# Nanobody design against a DUF2314 domain-containing protein

The target is the DUF2314 domain-containing protein from Thioclava pacifica.

Target sequence: MAAARESYSTAFLGAIRAREGEDFLLKAGIDTPGNGREHIWTAPVSISSTEITAELVNEAVYFEGHVGDEITFSPDQISDWSYRRDGKLHGNYTTRVMLPEIPQDQAARLRAILAPLP

Starting nanobody, numbered sequentially along the chain: QVQLVESGGRLVQTGGSLRLSCAASGDTKRILEMGWFRQAPGKEREFVAAIRRKGDRTYYADSVAGRFTISRDNAKNTVALQMNSLKPEDTAIYYCAARIANPLGVFTDYWGQGTQVTVSS

Modelled complex:
């Protein structure tokens, strides 16, 4: 999501630098066999201007990757980001797109805790 | 669908030691992190310690750093909390917790029933 990449530097990194928020996650597009790409959530370990090291928080479907495995990717592979502050989720651009595809009660609970996009 | 069972809570004297254990069952390979929280009478539940699935990252609340040690046995899906130099302020119900992220990037936490630790003067 281009919108998530555009706000990453100001909103996500801004919250980290300000030491505001918790549960920081990045969704990365990872190239897979057959010219595919899988987008998967990760918990960042270290972040630089050129490289991110993070732990997978979900099992990969199209590549060999398990919860807790470390991977590296560049910031231009970021497709979404998320953090929690004051009980609200910030970011979660792709999550919002998926809301119509999930059960109504789950979608309603998520809408209640999603903060306005920056 | 994760179940957590704590054990090891009891009465100990100030300066004593105690080891808590927590066994996880069910969807355990999806657990990112396990840890301990505690709740003293009249207080909010507070973070104590956590350990990542790989066992190479641990986190401690300032109030227990240097006195408590968390460890994990991945083969048995258990975590332990070694508590040394116990103080009356450590008196609380201790809860085991496990954290899973869903594919929507939202964490779900699972909790045990708790085990009572009482530290007498």
């Amino acid at each position: 999501m281009a919108a998530a990449r555009e706000s990453y530097s100001t909103a996500f990194l801004g919250a980290i630098r300000a030491r505001e928020g918790e549960d920081f996650l990045l969704k990365a597009g990872i190239d897979t066999p057959g010219n595919g790409r899988e987008h998967i959530w990760t918990a960042p370990v270290s972040i630089s201007s050129t490289e991110i090291t993070a732990e997978l928080v979900n099992e990969a479907v199209y590549f060999e990757g398990h919860v807790g495995d470390e991977i590296t990717f560049s910031p231009d592979q970021i497709s979404d980001w998320s953090y929690r502050r004051d009980g609200k989720l910030h970011g979660n651009y792709t999550t919002r797109v998926m809301l119509p595809e999930i059960p109504q009660d789950q979608a309603a609970r998520l809408r209640a805790i999603l903060a306005p996009l920056p | 669908q994760v179940q957590l069972v704590e054990s090891g809570g009891r009465l100990v004297q100030t300066g004593g030691s105690l080891r808590l254990s927590c066994a996880a069952s069910g969807d355990t390979k999806r657990i990112l992190e396990m840890g301990w929280f505690r709740q003293a009478p009249g207080k909010e539940r507070e973070f104590v310690a956590a350990i990542r699935r790989k066992g190479d990252r641990t986190y401690y609340a300032d109030s227990v750093a240097g006195r408590f040690t968390i460890s994990r046995d991945n083969a048995k899906n258990t975590v332990a909390l070694q508590m040394n130099s116990l103080k009356p302020e450590d008196t609380a119900i201790y809860y085991c917790a496990a954290r899973i992220a869903n594919p929507l990037g939202v964490f779900t936490d699972y909790w045990g029933q708790g085990t009572q630790v009482t530290v007498s003067s």

All structures and binding effects described here are computed, not measured.

1. Binder Lys29 grazes target Glu59 and Val67, and binder Val106 grazes target Arg84, Leu89 and Leu110. What does Lys29Arg + Val106Ala do? Prediction: The pair impairs binding relative to the starting design. Both new side chains remain marginal, while binder Leu104 gains packing on target Leu110 and binder Gly105 a backbone hydrogen bond to target Asn92. These contacts do not explain the setback.

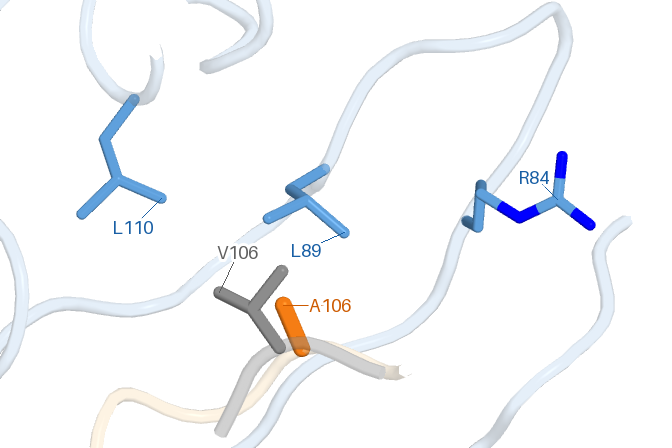
Val106Ala, with the old side chain gray, the new one orange, and target Arg84, Leu89 and Leu110 blue. These views use one predicted model apiece and draw its polar contacts as dashes; the text follows the consensus of the predictions, so the two can differ.

2. Binder Pro103 makes a backbone hydrogen bond to target Trp41, and binder Gly105 lightly touches target Leu25, Trp41, Ser82 and Asn92. How does Pro103Ile + Gly105Ser fare? Prediction: It comes out far behind the starting design, with no reliable bound structure. This loop, CDR3, may need glycine's small size or backbone freedom, though either replacement could be responsible.

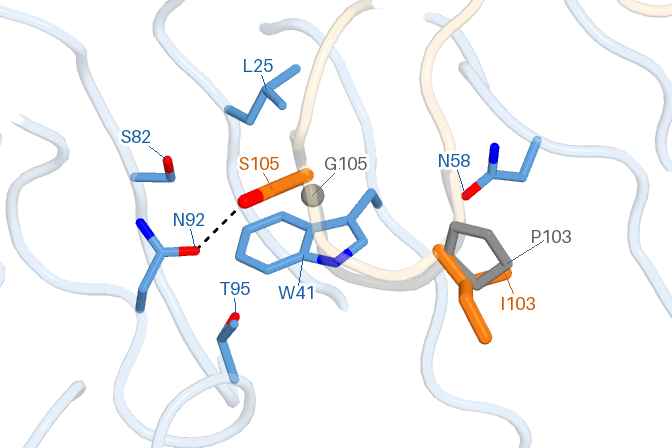
Pro103Ile + Gly105Ser near target Leu25, Trp41, Ser82 and Asn92.

3. Binder Arg30 brushes target Val67, while binder Arg57 rests on target Val45 and forms salt bridges with target Glu55 and Glu70. What follows from Arg30Leu + Arg57His? Prediction: The pair is harmless but offers no advantage, so it is not kept. Leu30 stays peripheral and His57 only skims Glu55. New packing of binder Val106 on target Leu89 may offset the lost bridges, or they may contribute little.

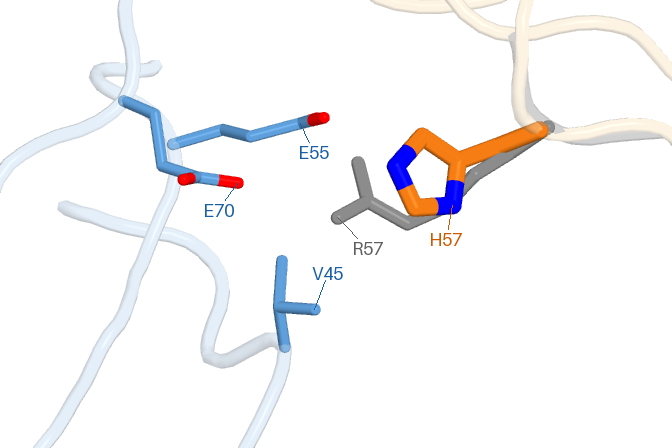
Arg57His beside target Val45, Glu55 and Glu70.

4. Binder Arg52 forms a salt bridge with target Glu55, and binder Gly105 lies near target Trp41. What is the effect of Arg52Ile + Gly105Ser? Prediction: Affinity is expected to fall sharply, and the nanobody cannot be placed with confidence. Isoleucine cannot pair with a carboxylate, but Gly105Ser, shared with variant 2, is also a suspect.

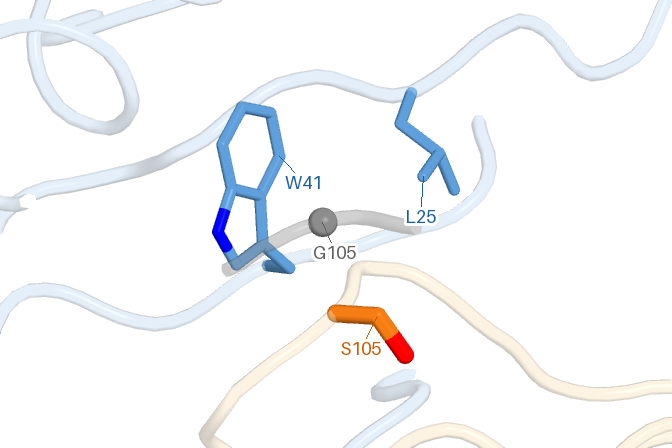
Gly105Ser, overlaid on the earlier design's pose, with target Leu25 and Trp41.

5. Binder Leu104 makes a backbone hydrogen bond to target Thr95. Does Leu104Phe change anything? Prediction: Binding is about the same, and the starting design stays. Phe104 keeps that bond, adds one to target Asn92, and lies against target Thr95, Met98, Ile102, Gln106 and Leu110. The ring seems to suit this largely nonpolar patch, yet more contact need not mean more affinity.

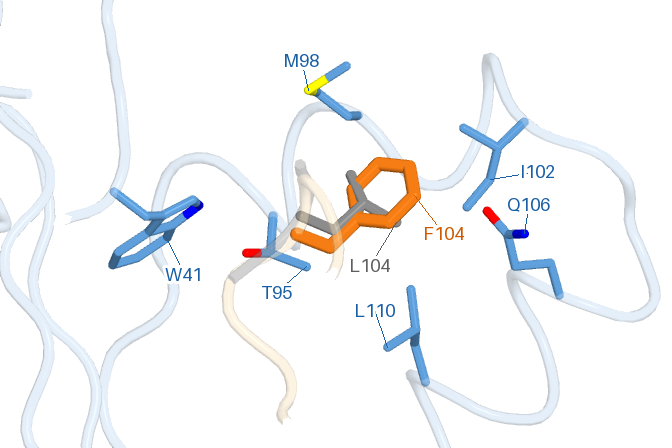
Leu104Phe among target Thr95, Met98, Ile102, Gln106 and Leu110.

6. Binder Leu104 bonds to target Thr95, binder Gly105 borders target Trp41, and binder Phe107 leans on target Asp23 and Leu25. What happens with Leu104Arg + Gly105Ala + Phe107Tyr? Prediction: The combination is very harmful and yields no dependable complex. A charge beside the nonpolar patch, a methyl group at 105 or the added hydroxyl could each contribute.

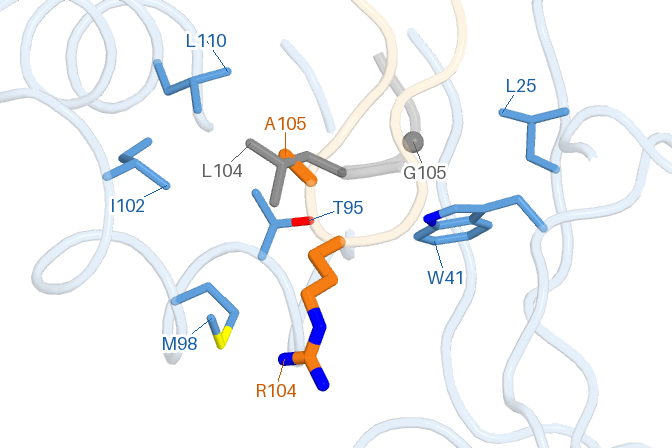
Leu104Arg + Gly105Ala with target Leu25, Trp41, Thr95 and Leu110.

7. Binder Lys29 brushes target Glu59 and Val67, binder Arg53 rests on that valine, and binder Leu104 bonds to target Thr95. Where does Lys29Arg + Arg53Leu + Leu104Asn land? Prediction: Far behind the starting design, with its placement uncertain. Polar asparagine may be a poor match for the surface around position 104, although its effect is not isolated.

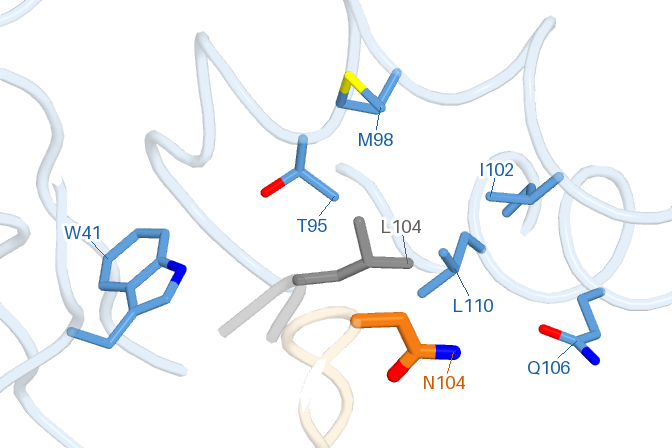
Leu104Asn, overlaid on the earlier design's pose, with target Thr95, Met98, Ile102 and Leu110.

8. Binder Arg53 meets target Val67, binder Leu104 meets target Thr95, and binder Phe107 meets target Asp23 and Leu25. What about Arg53Ile + Leu104Glu + Phe107His? Prediction: Binding is severely impaired, and no trustworthy arrangement emerges. Making two hydrophobic loop residues more polar plausibly costs packing, but the loss of Arg53 may matter too.

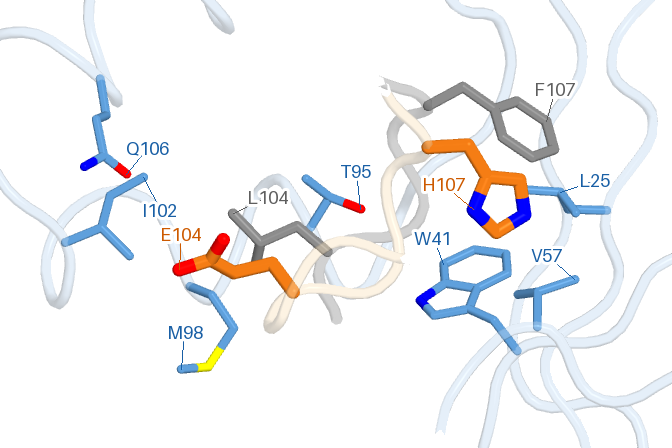
Leu104Glu + Phe107His, overlaid on the earlier design's pose, with target Leu25, Val57, Thr95 and Met98.

9. Binder Lys29 skims target Glu59 and Val67, binder Arg52 pairs with target Glu55, and binder Lys54 lies against target Gly68. How does Lys29Trp + Arg52Lys + Lys54Asn compare? Prediction: It is expected to reduce affinity. Trp29 settles against Glu59 and Asn54 hydrogen-bonds to the Gly68 backbone, but Lys52 finds no stable partner. Keeping the positive charge does not preserve the Glu55 contact, whose loss may outweigh the gains.

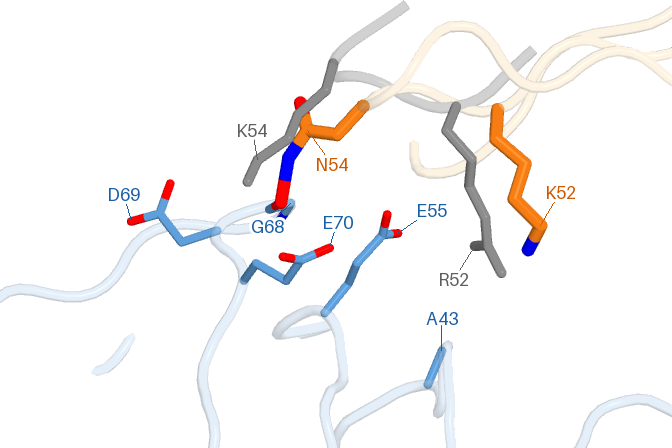
Arg52Lys + Lys54Asn near target Glu55, Gly68 and Asp69.

10. Binder Pro103 and Leu104 make backbone hydrogen bonds to target Trp41 and Thr95, respectively. What does Pro103Val + Leu104Phe bring? Prediction: It improves binding and becomes the best design so far. Both bonds persist, while Phe104 adds a backbone bond to target Asn92 and packs against target Thr95, Ile102 and Leu110. Since Leu104Phe alone is neutral, Val103 appears to make the difference, by itself or with the ring, perhaps by easing proline's constraint on the loop.

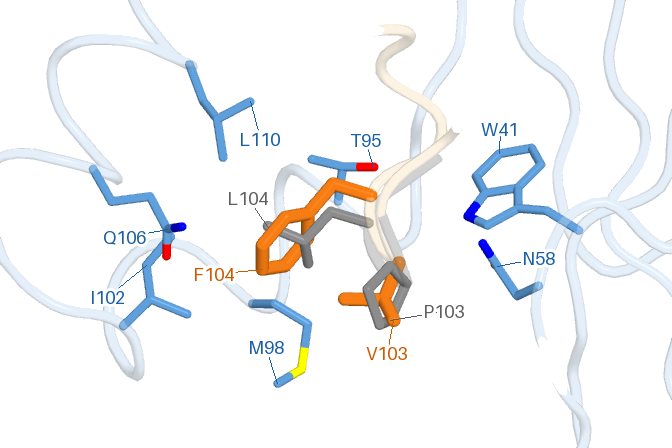
Pro103Val + Leu104Phe with target Trp41, Thr95, Ile102 and Leu110.

11. Binder Arg99, in CDR3, forms a salt bridge with target Asp23. What does Arg99Tyr do? Prediction: It is very harmful, leaving no credible bound structure. As this is the only replacement, the likely cause is the lost charge pair or a poor fit of the rigid ring.

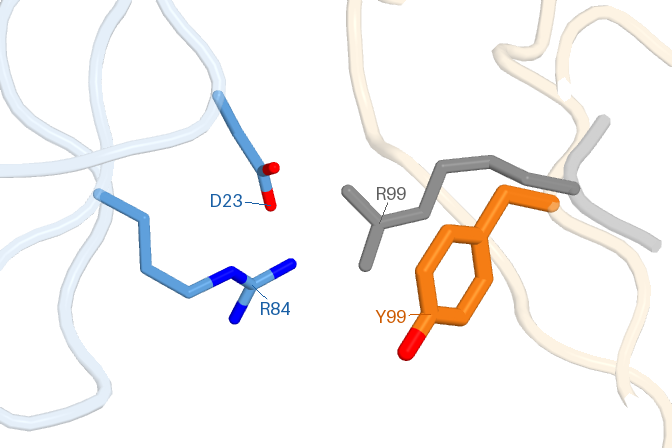
Arg99Tyr beside target Asp23 and Arg84.

12. Binder Arg57 bridges to target Glu55 and Glu70, binder Phe104 covers target Thr95, Ile102 and Leu110, and binder Val106 grazes target Leu89 and Leu110. How does Arg57Gln + Phe104Lys + Val106Lys perform? Prediction: It falls far behind the best design so far, without a settled binding position. Variant 3 tolerates losing Arg57, so suspicion falls on the two lysines facing nonpolar residues.

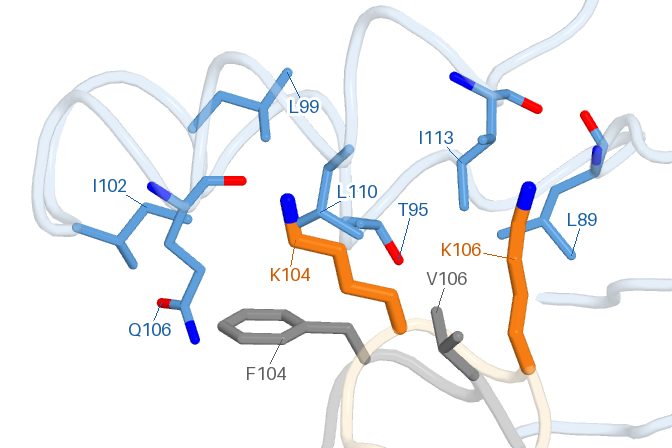
Phe104Lys + Val106Lys, overlaid on the earlier design's pose, with target Leu89, Thr95, Ile102 and Leu110.

13. With binder Arg99 paired to target Asp23, what is the effect of Arg99Lys? Prediction: It is harmless, though it brings no gain and is not carried forward. Lys99 retains the salt bridge. Set beside the tyrosine result, this suggests that positive charge matters here more than arginine's particular shape.

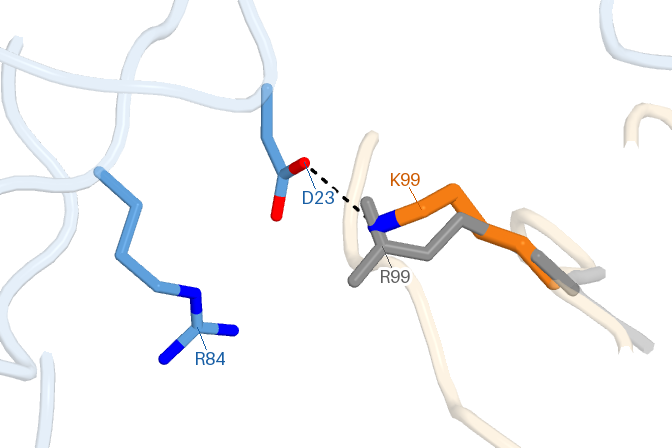
Arg99Lys beside target Asp23 and Arg84.

14. Binder Lys54 now touches target Gly68 and forms a salt bridge with target Asp69. Binder Val103 bonds through its backbone to target Trp41, which binder Gly105 brushes. What comes of Lys54Arg + Val103Thr + Gly105Trp? Prediction: Affinity is expected to drop steeply, and the binding geometry is unresolved. Crowding by tryptophan at 105 is a plausible cause, though the other replacements are not cleared.

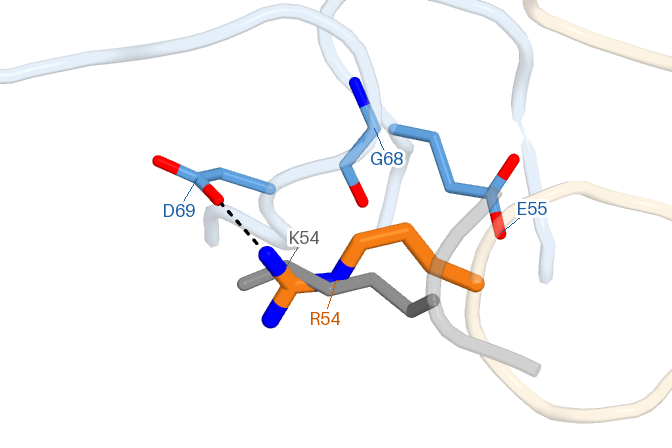
Lys54Arg near target Glu55, Gly68 and Asp69.

15. Binder Leu32, in CDR1, sits against target Val57 and Val67. How does Leu32Phe fare? Prediction: It is helpful and joins the best design so far. Phe32 keeps both contacts and also reaches target Ala43, Glu55 and Leu56. Binder Phe107 gains packing on target Val57, while binder Arg57 loses its bridge to Glu55. The larger ring probably fills this surface more completely.

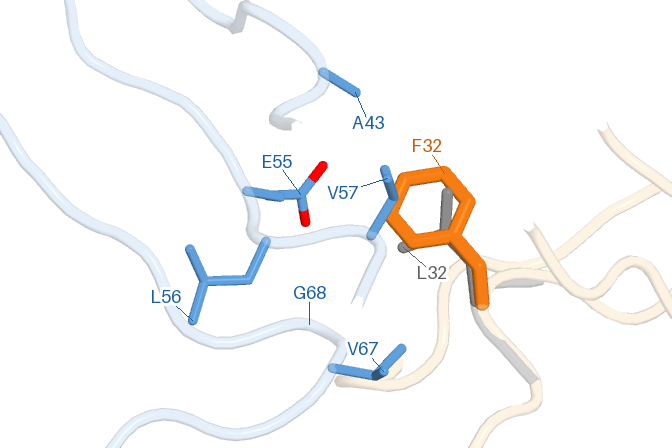
Leu32Phe among target Ala43, Glu55, Leu56, Val57 and Val67.

16. Binder Lys29 grazes target Glu59 and Val67, binder Arg52 forms a salt bridge with target Glu55, and binder Asp109 has no lasting target contact. What does Lys29Arg + Arg52Asn + Asp109Thr do? Prediction: It comes out ahead, and all three replacements are kept. Asn52 hydrogen-bonds to Glu55, Arg29 stays marginal and Thr109 remains unengaged. Binder Arg53 and Lys54 lose their packing on target Val67 and Gly68, respectively. Binder Asp56 is no longer close to target Glu70, which may ease repulsion, though it lies near Glu55. No single replacement can be credited.

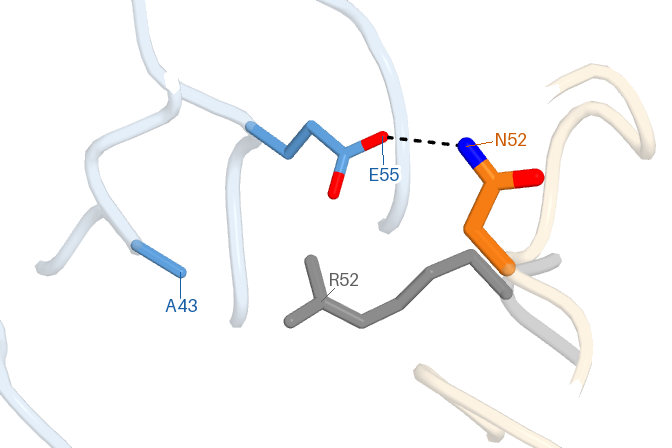
Arg52Asn beside target Ala43 and Glu55.

17. Binder Gly105 lightly touches target Leu25 and Trp41, and binder Val106 skims target Arg84, Leu89 and Leu110. What follows from Gly105Arg + Val106Ile? Prediction: Binding is greatly impaired. Arg105 presses on Trp41 and Ile106 on Leu89 and Leu110, but binder Asn102, Val103 and Phe104 lose their backbone hydrogen bonds to target Asn58, Trp41 and Asn92, respectively. The extra bulk probably displaces the loop.

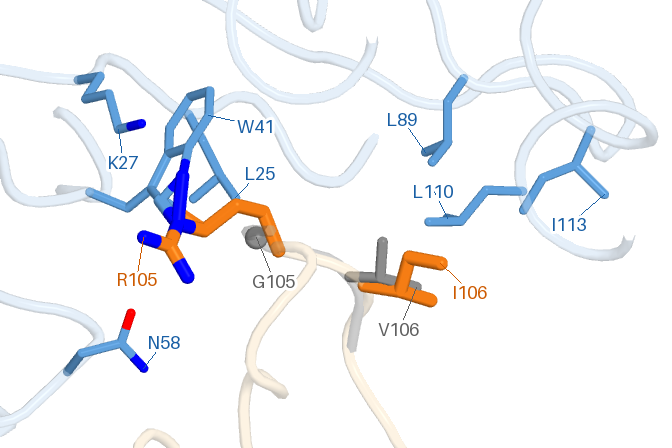
Gly105Arg + Val106Ile with target Leu25, Trp41, Leu89 and Leu110.

The best design overall is variant 16, carrying Lys29Arg + Leu32Phe + Arg52Asn + Pro103Val + Leu104Phe + Asp109Thr. It is predicted to bind far better than the starting nanobody, with a confidently modelled interface.

Final sequence: QVQLVESGGRLVQTGGSLRLSCAASGDTRRIFEMGWFRQAPGKEREFVAAINRKGDRTYYADSVAGRFTISRDNAKNTVALQMNSLKPEDTAIYYCAARIANVFGVFTTYWGQGTQVTVSS

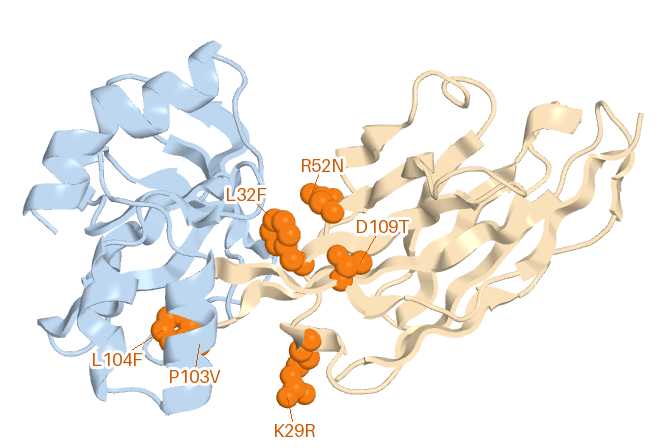
The final complex, with the target pale blue, the binder pale orange and side chains that differ from the start as orange spheres.

The predictions favor a CDR3 whose backbone, at binder positions 101 to 104, hydrogen-bonds to target Asn58, Trp41 and Asn92. They favor valine at 103 together with phenylalanine at 104, whose ring covers target Thr95, Ile102 and Leu110. Binder Phe32 supplies aromatic packing around target Val57 and Val67, and the retained binder Phe107 lies against target Asp23, Leu25 and Val57.

Among polar contacts, they favor a positive side chain at binder position 99, either arginine or lysine, opposite target Asp23. Binder position 52 appears to need a group that reaches target Glu55, and a neutral amide can serve. The salt bridges of binder Arg57 seem more dispensable.

The predictions argue against tyrosine at binder position 99, polar or charged residues at 104, and replacing Gly105, although the last two patterns rest entirely on variants with several replacements. They also disfavor added side-chain packing that costs the loop its backbone hydrogen bonds.